Substitutions in a minibinder against an actinomycete NYN domain-containing protein

The target, an NYN domain-containing protein from Actinomycetes: MNGKFTSLRSHRAIHLIDAENLVGGPVLSRLDVVRLRDAYSTSVPVGPMDHIVVATAHNSLLSVGAEWRGIRHEMRSGKDGADICLAEIVVYEHLAERFESIFIGSGDGGLAPFAAHLASQGASVTAVSRIGSLSPRMRLAASNIIYLDRPNVAAAMAS

The starting design, a 78-residue minibinder: SEEKLAHIYIKKAQAFHKKPKAKGADDFDSEEEEEKQREKYQKKVVKQMSSYRKDLIKALKKNKIKVSDELRKYFFGR

Predicted complex (target, then binder):
Amino acid sequence: MNGKFTSLRSHRAIHLIDAENLVGGPVLSRLDVVRLRDAYSTSVPVGPMDHIVVATAHNSLLSVGAEWRGIRHEMRSGKDGADICLAEIVVYEHLAERFESIFIGSGDGGLAPFAAHLASQGASVTAVSRIGSLSPRMRLAASNIIYLDRPNVAAAMAS
Amino acid sequence: SEEKLAHIYIKKAQAFHKKPKAKGADDFDSEEEEEKQREKYQKKVVKQMSSYRKDLIKALKKNKIKVSDELRKYFFGR
């Protein structure tokens, strides 16, 4: 049970990303997705064995498919649909025994109870949030915090 | 159905984060004090979520709904 088996878990993480929460608005265009993908990968250490789950509304399907390859895309319509989708993954997919590190790409307090639950199971839980958007409860629920370096919308389009 | 009851549990857990903050500023005097408050919060949330899970189990039994292996593992760890 010791070093050999724990090394597989210690080399991989899962990232649960609420795309619209991290953007601070709808994710509609391919540019929206490119900006999010780039900001995330710049700020967050994504390993080669890591699983990335991106939750969006259905109107983002084509944009995410075009610009963010090799990830698990979950579409959930409705208010709070992404939050509910990510919470279901925590409830049903036993993440703490499969991953040593869990990144929650959301500043929303609605995911804080699930972050705390994962931490209680021994997982390292990192909240990833826009600067100024991290709820106090998520700040206290997570073990670590990463703030995204967020490019200005006008500047991103100009480059 | 199990999914319907699980969604109720998820909604209850999410609503917990909306309890009022302690009034007044929550300036922490040190990193040690912040970590102490983090541990206190995490224990409180885990305890409350355990209570909600017990409510869900009770509701599943009352309605004679077979509990999936996935949800049973979430409740009991195995």
């Amino acid at each position: 049970m010791n070093g050999k088996f724990t090394s597989l878990r210690s080399h991989r993480a899962i990232h649960l990303i609420d795309a619209e929460n991290l953007v601070g608005g709808p994710v509609l265009s391919r540019l929206d997705v490119v900006r999010l993908r780039d900001a995330y990968s710049t700020s967050v250490p994504v390993g080669p064995m890591d699983h990335i789950v991106v939750a969006t509304a259905h109107n983002s399907l084509l944009s995410v498919g075009a610009e963010w390859r090799g990830i698990r895309h979950e579409m959930r319509s409705g208010k709070d649909g992404a939050d509910i989708c990510l919470a279901e993954i925590v409830v049903y997919e036993h993440l703490a025994e499969r991953f040593e590190s869990i990144f929650i790409g959301s500043g929303d307090g609605g995911l804080a109870p699930f972050a705390a639950h994962l931490a209680s199971q021994g997982a390292s839980v990192t909240a990833v949030s826009r600067i100024g958007s991290l709820s106090p409860r998520m700040r206290l629920a997570a073990s670590n915090i990463i703030y995204l370096d967020r490019p200005n919308v006008a500047a991103a389009m100009a480059s | 159905s199990e999914e319907k009851l699980a969604h109720i549990y998820i909604k209850k857990a999410q609503a917990f984060h909306k309890k009022p903050k302690a009034k007044g500023a929550d300036d922490f005097d040190s990193e040690e004090e912040e970590e102490k408050q983090r541990e206190k919060y995490q224990k409180k949330v885990v305890k409350q979520m355990s209570s909600y899970r017990k409510d869900l189990i009770k509701a599943l039994k009352k309605n004679k709904i077979k509990v999936s292996d996935e949800l049973r593992k979430y409740f009991f760890g195995r």

The site was mostly helical. The binder's first helix lay against the target's I84, A87, E88, V91, Y92 and F114. Its second ran past P113, A116, H117, S120 and the stretch from R137 to A142, and its third met V91, Y92, H94, E97 and H117. Below, residues numbered 80 or higher are the target's, and lower numbers are the binder's. All structures and binding effects came from computation, with nothing measured. Each step was made on the current lead and compared with it.

1. V46Y replaced a valine in the second helix that rested against the target's S120. The predicted verdict was a greatly impaired binder. The variant could not be placed reliably on the target, perhaps because a tyrosine ring needed more room than the valine's spot offered. The starting design remained the lead.

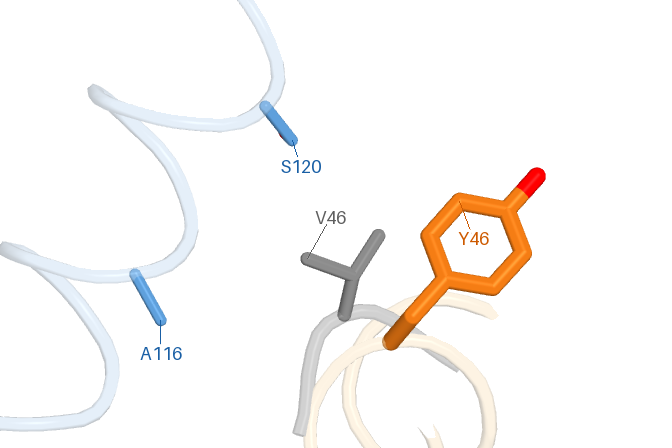
V46Y near the target's A116 and S120, with the old side chain gray, the new one orange and target residues blue. Throughout, dashed lines are the polar contacts of just the one model drawn; the text follows the consensus of the predictions, so the two can differ.

2. K19I and P20L changed loop residues with no lasting target contact, while E70R changed a glutamate lying against Y92. The outcome was a predicted loss of binding, and the set was dropped. R70 still met Y92, I19 stayed uninvolved, and the L20 backbone hydrogen-bonded to R137. These contacts did not explain the loss, and no single substitution could be blamed.

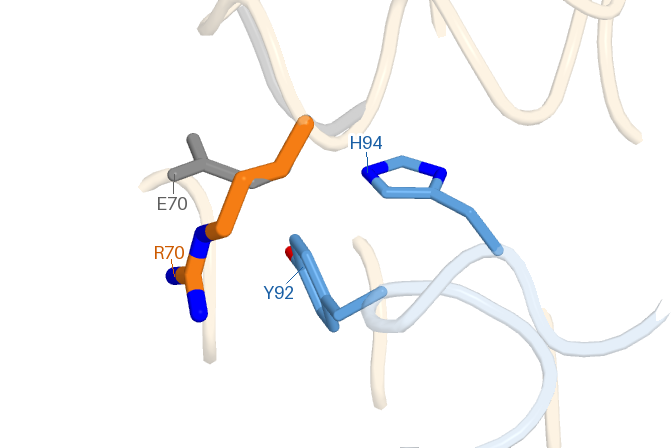
E70R with the target's Y92 and H94.

3. A6L enlarged a first-helix alanine that touched Y92. Predicted binding improved, and this became the current lead. L6 reached both V91 and Y92, although I10 lost V91, V46 lost S120 and Q42 packed less against A141. Leucine probably covered this hydrophobic patch more fully than alanine's methyl group could.

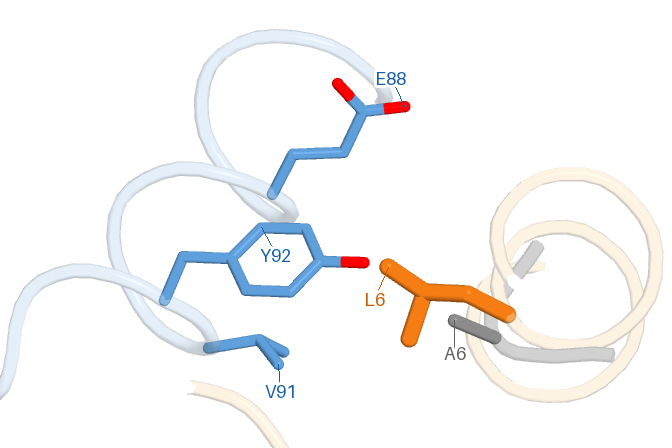
A6L with the target's E88, V91 and Y92.

4. Y41V removed a second-helix ring that contacted R137, L140 and A141, and K73I removed a third-helix lysine that touched H94 and formed a salt bridge with E97. For this pair, computed binding was much lower, so the lead stood. No dependable complex emerged. Losing either the broad aromatic surface or the polar partner for E97 could have been responsible.

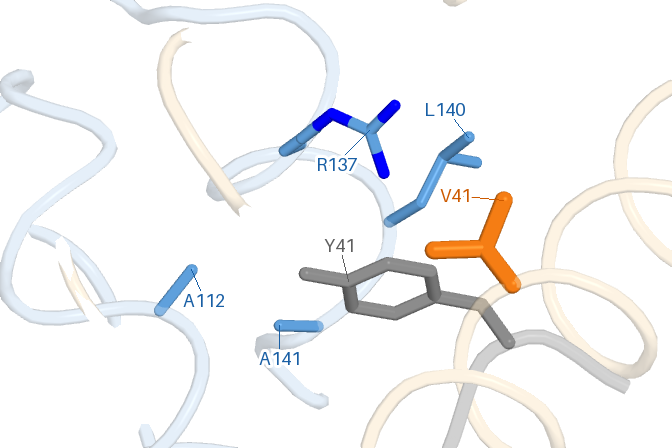
Y41V with the target's A112, R137, L140 and A141.

5. F16Y and G24N both fell in the loop, where F16 grazed R137 and G24 had no consistent partner. The model's verdict was an impaired binder, and neither was kept. Y16 still grazed R137, N24 brushed P136, I10 gained I84, and K18 formed salt bridges with D83 and D108. The added contacts left the decline unexplained, though replacing glycine can restrict a loop's shape.

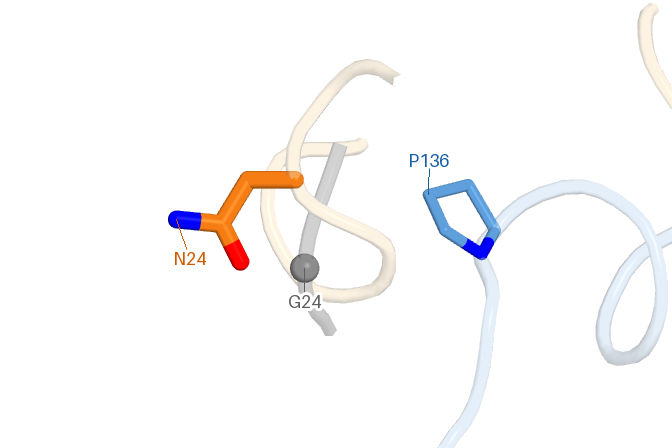
G24N near the target's P136, with the old binder laid onto the new pose.

6. E34W and Q42T altered the second helix, where E34 formed a salt bridge with R139 and Q42 hydrogen-bonded to the backbone of L140 and A141. The outcome was no real change in predicted binding, and the lead stayed. W34 hydrogen-bonded to the R139 backbone and lay against S143 and I145, while T42 met A116. Either the new contacts offset the old, or the old ones mattered little.

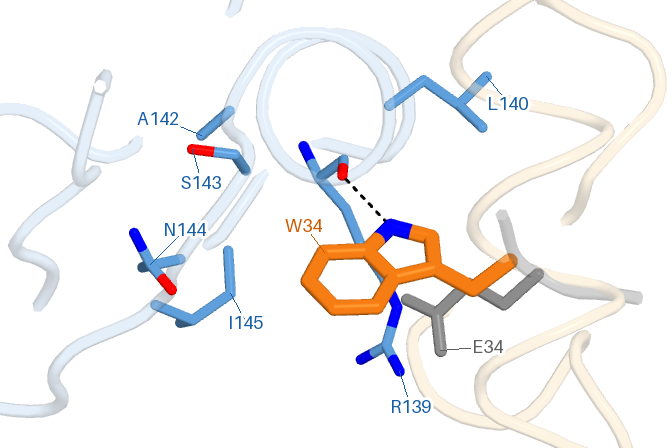
E34W with the target's R139, L140, S143 and I145.

7. L6Y replaced the leucine on V91 and Y92, and Q42L removed the glutamine's hydrogen bonds to the L140 and A141 backbone. Modelled binding deteriorated sharply, and the pair was discarded. The binder had no trustworthy placement. Tyrosine may have been too bulky at position 6, but this step could not separate the two substitutions.

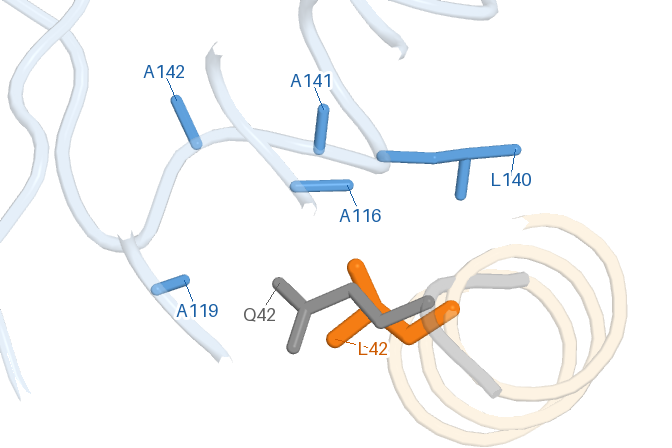
Q42L with the target's A116, A119, L140 and A141.

8. R53S shortened a second-helix arginine that only brushed H117 in the current lead. For R53S, predicted binding was far lower, and the arginine stayed. S53 made no lasting target contact. So faint a contact hardly explained the drop; the long, positive side chain may have contributed electrostatically or supported the binder's own fold.

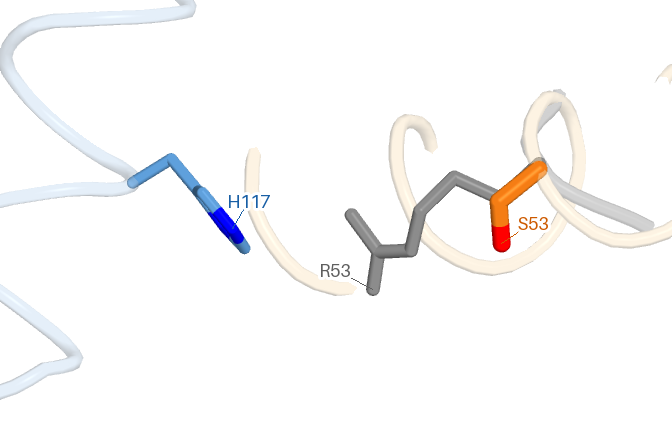
R53S with the target's H117.

9. Q14M replaced a first-helix glutamine that touched G110 and hydrogen-bonded to its backbone, while its own backbone bonded to R137. K73H replaced the lysine that met H94 and paired with E97. The computed verdict was an improved binder, which became the current lead. M14 lay along D80, D83 and G110, and H73 rested against H94 and E97, hydrogen-bonding to the latter. R38 also gained a hydrogen bond to the R139 backbone. Broader packing at either position could have helped, and the credit belonged to the pair.

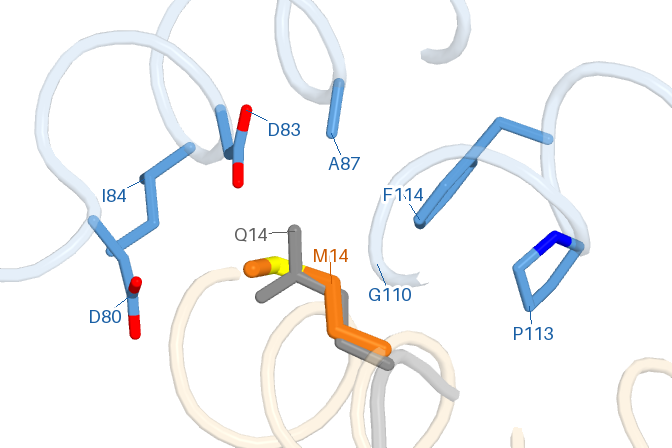
Q14M with the target's D80, D83, I84 and G110.

10. E34L removed the glutamate that formed a salt bridge with R139. The predicted outcome was essentially unchanged binding, so it was not adopted. L34 merely skimmed L140, and P20 picked up R137. Together with step 6, this suggested that the salt bridge was dispensable, as exposed ones often are.

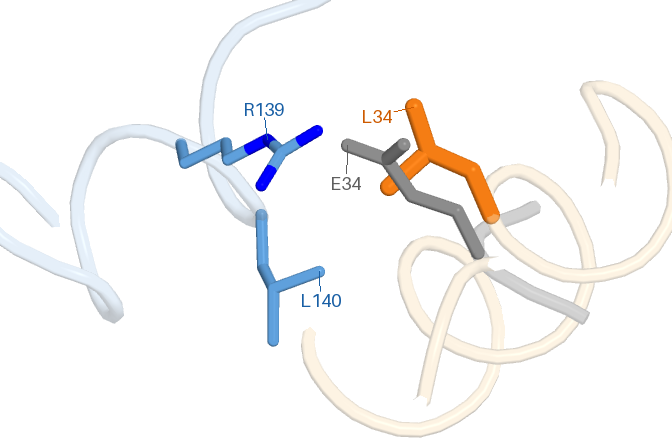
E34L with the target's R139 and L140.

11. Y74F took the hydroxyl off a third-helix tyrosine lying against V91 and H117. Predicted binding deteriorated greatly, and the tyrosine was retained. F74 kept both neighbours, but H7 and I10 lost I84, and R38 lost its bond to the R139 backbone. The hydroxyl may have helped seat the whole binder, although no hydrogen bond from it to the target was evident.

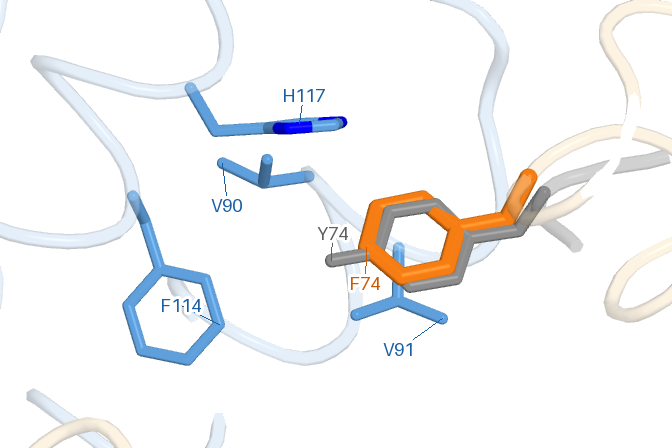
Y74F with the target's V90, V91, F114 and H117.

12. R38L replaced a second-helix arginine that touched L140 and hydrogen-bonded to the backbone of R139 and A142. Q42F replaced a glutamine that by then only skimmed A116, A119 and S120. For the pair, modelled binding was much lower, and the lead held. No convincing bound arrangement was found. Leucine's side chain could not supply those hydrogen bonds, and phenylalanine may have crowded the interface; either could account for the result.

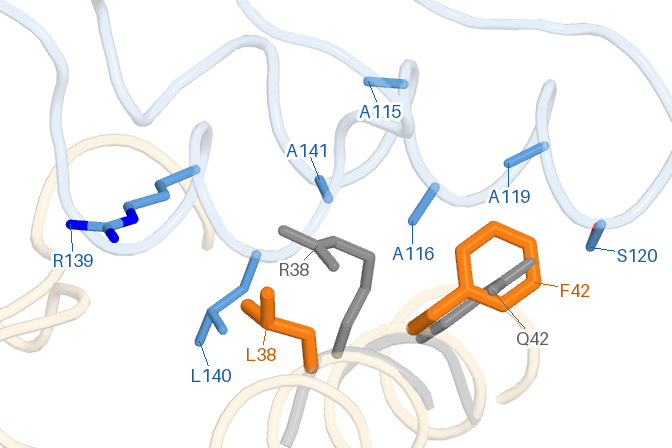
R38L and Q42F near the target's A116, A119, R139, L140 and A141, with the variant laid onto the earlier design's pose.

13. Q37E put a negative charge on a second-helix residue that lightly touched L140. The predicted verdict was an equivalent binder, and the lead was unchanged. E37 touched L140 just as lightly, and P20 gained P136. The position was probably too peripheral for this charge to matter.

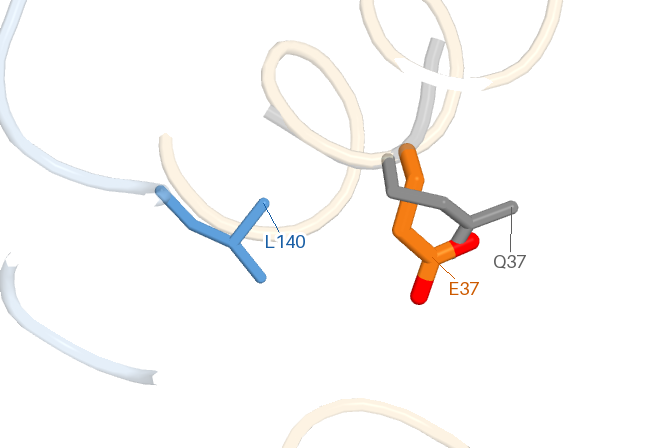
Q37E with the target's L140.

14. E2A removed a first-helix glutamate that hydrogen-bonded to Y92, and F16Y again changed the loop residue grazing R137. The outcome was a large predicted loss of binding, and both were dropped. Neither new residue held a target contact, while L6 lost V91, M14 lost D80 and R38 lost its bond to R139. E2 may have anchored the helix, but F16Y had also featured in the decline at step 5.

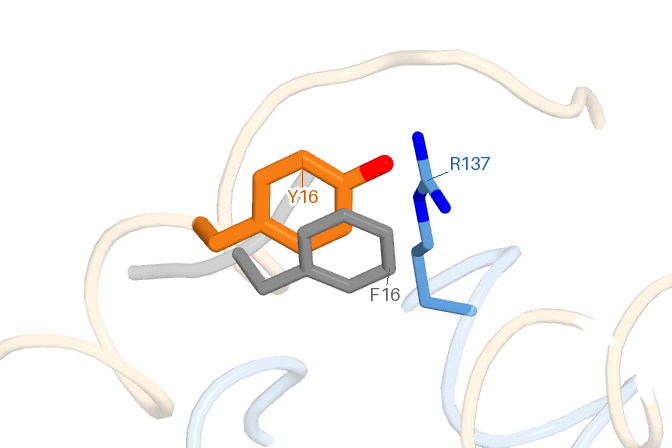
F16Y with the target's R137.

15. L6Y again replaced the leucine on V91 and Y92, this time with Y41R at the ring contacting R137, L140 and A141. Computed binding deteriorated steeply, leaving the lead in place. The complex could not be modelled with any certainty. Arginine near R137 and R139 might have been repelled, and Y6 might not have fitted. Each position had now changed in two poor variants, though never alone in those tests.

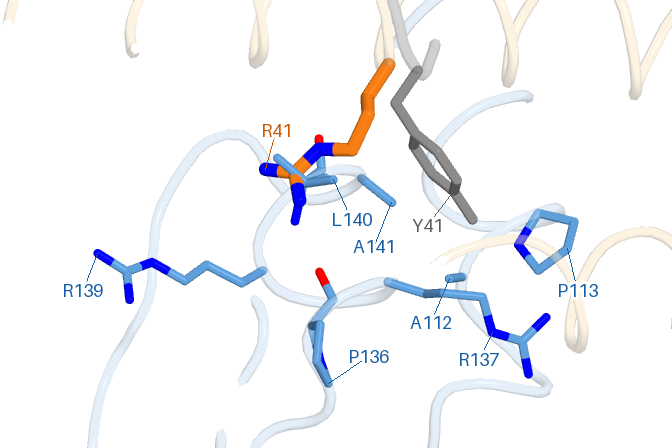
Y41R near the target's R137, R139, L140 and A141, with the variant laid onto the earlier design's pose.

16. H17E changed a loop histidine lying against R137, D29M a loop aspartate with no regular partner, and V45A a second-helix valine against P113 and A116. For this set, predicted binding was higher, and it became the current lead. E17 and A45 only grazed those same partners, M29 stayed uninvolved, K18 gained R137 and F28 lost L140. The contacts offered no clear explanation. A negative charge near R137 or less crowding at position 45 might have helped, but neither was tested separately.

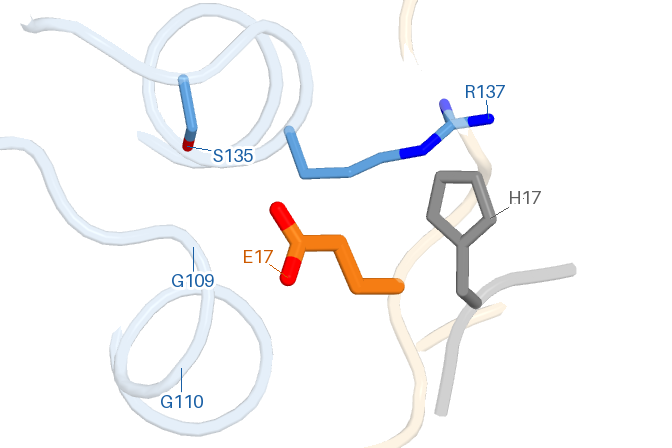
H17E with the target's G109, G110, S135 and R137.

17. P20V replaced a loop proline that brushed P136, and Y74F again removed the hydroxyl from the ring on V91 and H117. The modelled verdict was a severely impaired binder, and the lead stood. V20 met R137, E17 formed a salt bridge with it, and F74 added V90 and a backbone hydrogen bond to H117. These gains did not explain the drop, but step 11 made the missing hydroxyl the likelier cause.

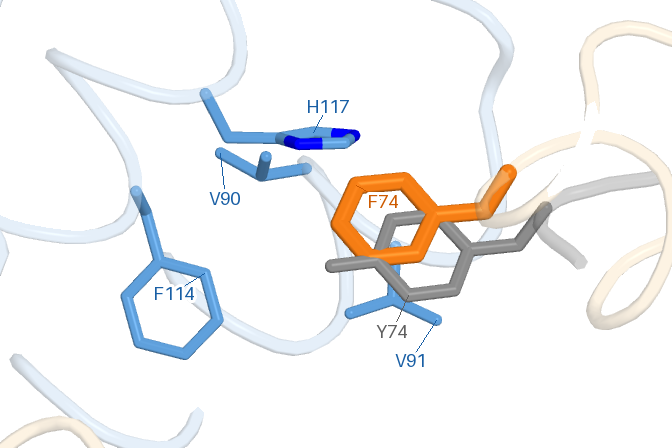
Y74F with the target's V90, V91, F114 and H117.

18. D26L changed a loop aspartate without a stable contact, Q42L the glutamine skimming A116, A119 and S120, and R53K the arginine brushing H117. The outcome was no appreciable change in predicted binding, so the set was not kept. L26 lay against P136, R139 and L140, L42 met A116 and A141, and K53 still brushed H117. Leucine's acceptability at 42 here pointed toward L6Y as the problem in step 7. Lysine may have preserved the length and charge that serine lacked in step 8.

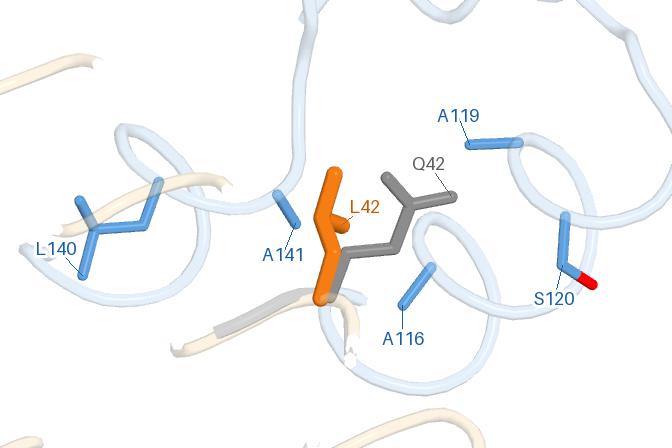
Q42L with the target's A116, A119, S120, L140 and A141.

The best design came from step 16 and carried A6L, Q14M, H17E, D29M, V45A and K73H. It was predicted to bind far better than the start, with a confidently modelled interface.

Its sequence: SEEKLLHIYIKKAMAFEKKPKAKGADDFMSEEEEEKQREKYQKKAVKQMSSYRKDLIKALKKNKIKVSDELRHYFFGR

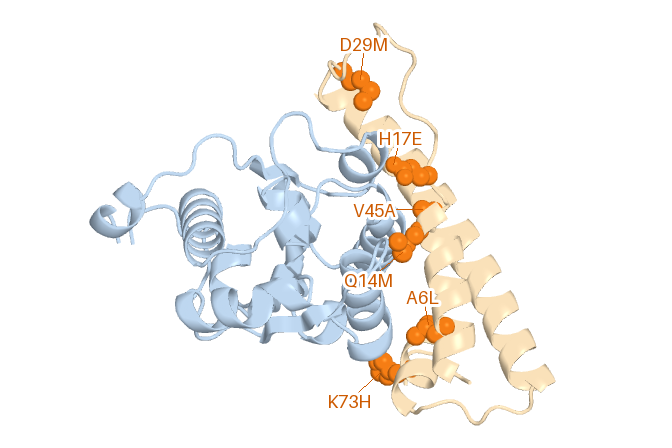
The whole final complex, with the target pale blue, the binder pale orange and side chains that differ from the start as orange spheres.

For this target, the predictions favored a largely hydrophobic core with polar anchors around it. Leucine at binder position 6, covering V91 and Y92, was the only gain traced to one substitution. Y9, I10, A13 and M49 gathered around the target's F114, and Y74 on V91 and H117 appeared to need its hydroxyl. Methionine at 14 and histidine at 73 were favored as a pair, and E17, M29 and A45 as a set. Position 53 seemed to want a long, positive side chain. E2 bonding to Y92, R38 bonding to the R139 and A142 backbone, and Y41 on L140 and A141 looked worth keeping, though each was only changed alongside another residue.

The predictions argued most directly against tyrosine at 46, serine at 53 and phenylalanine at 74, and less directly against tyrosine at 6 or 16. Positions 34 and 37 tolerated the changes tried, and 42 accepted threonine or leucine in some combinations. Extra loop contacts around P136 and R137 were no reliable sign of better predicted binding.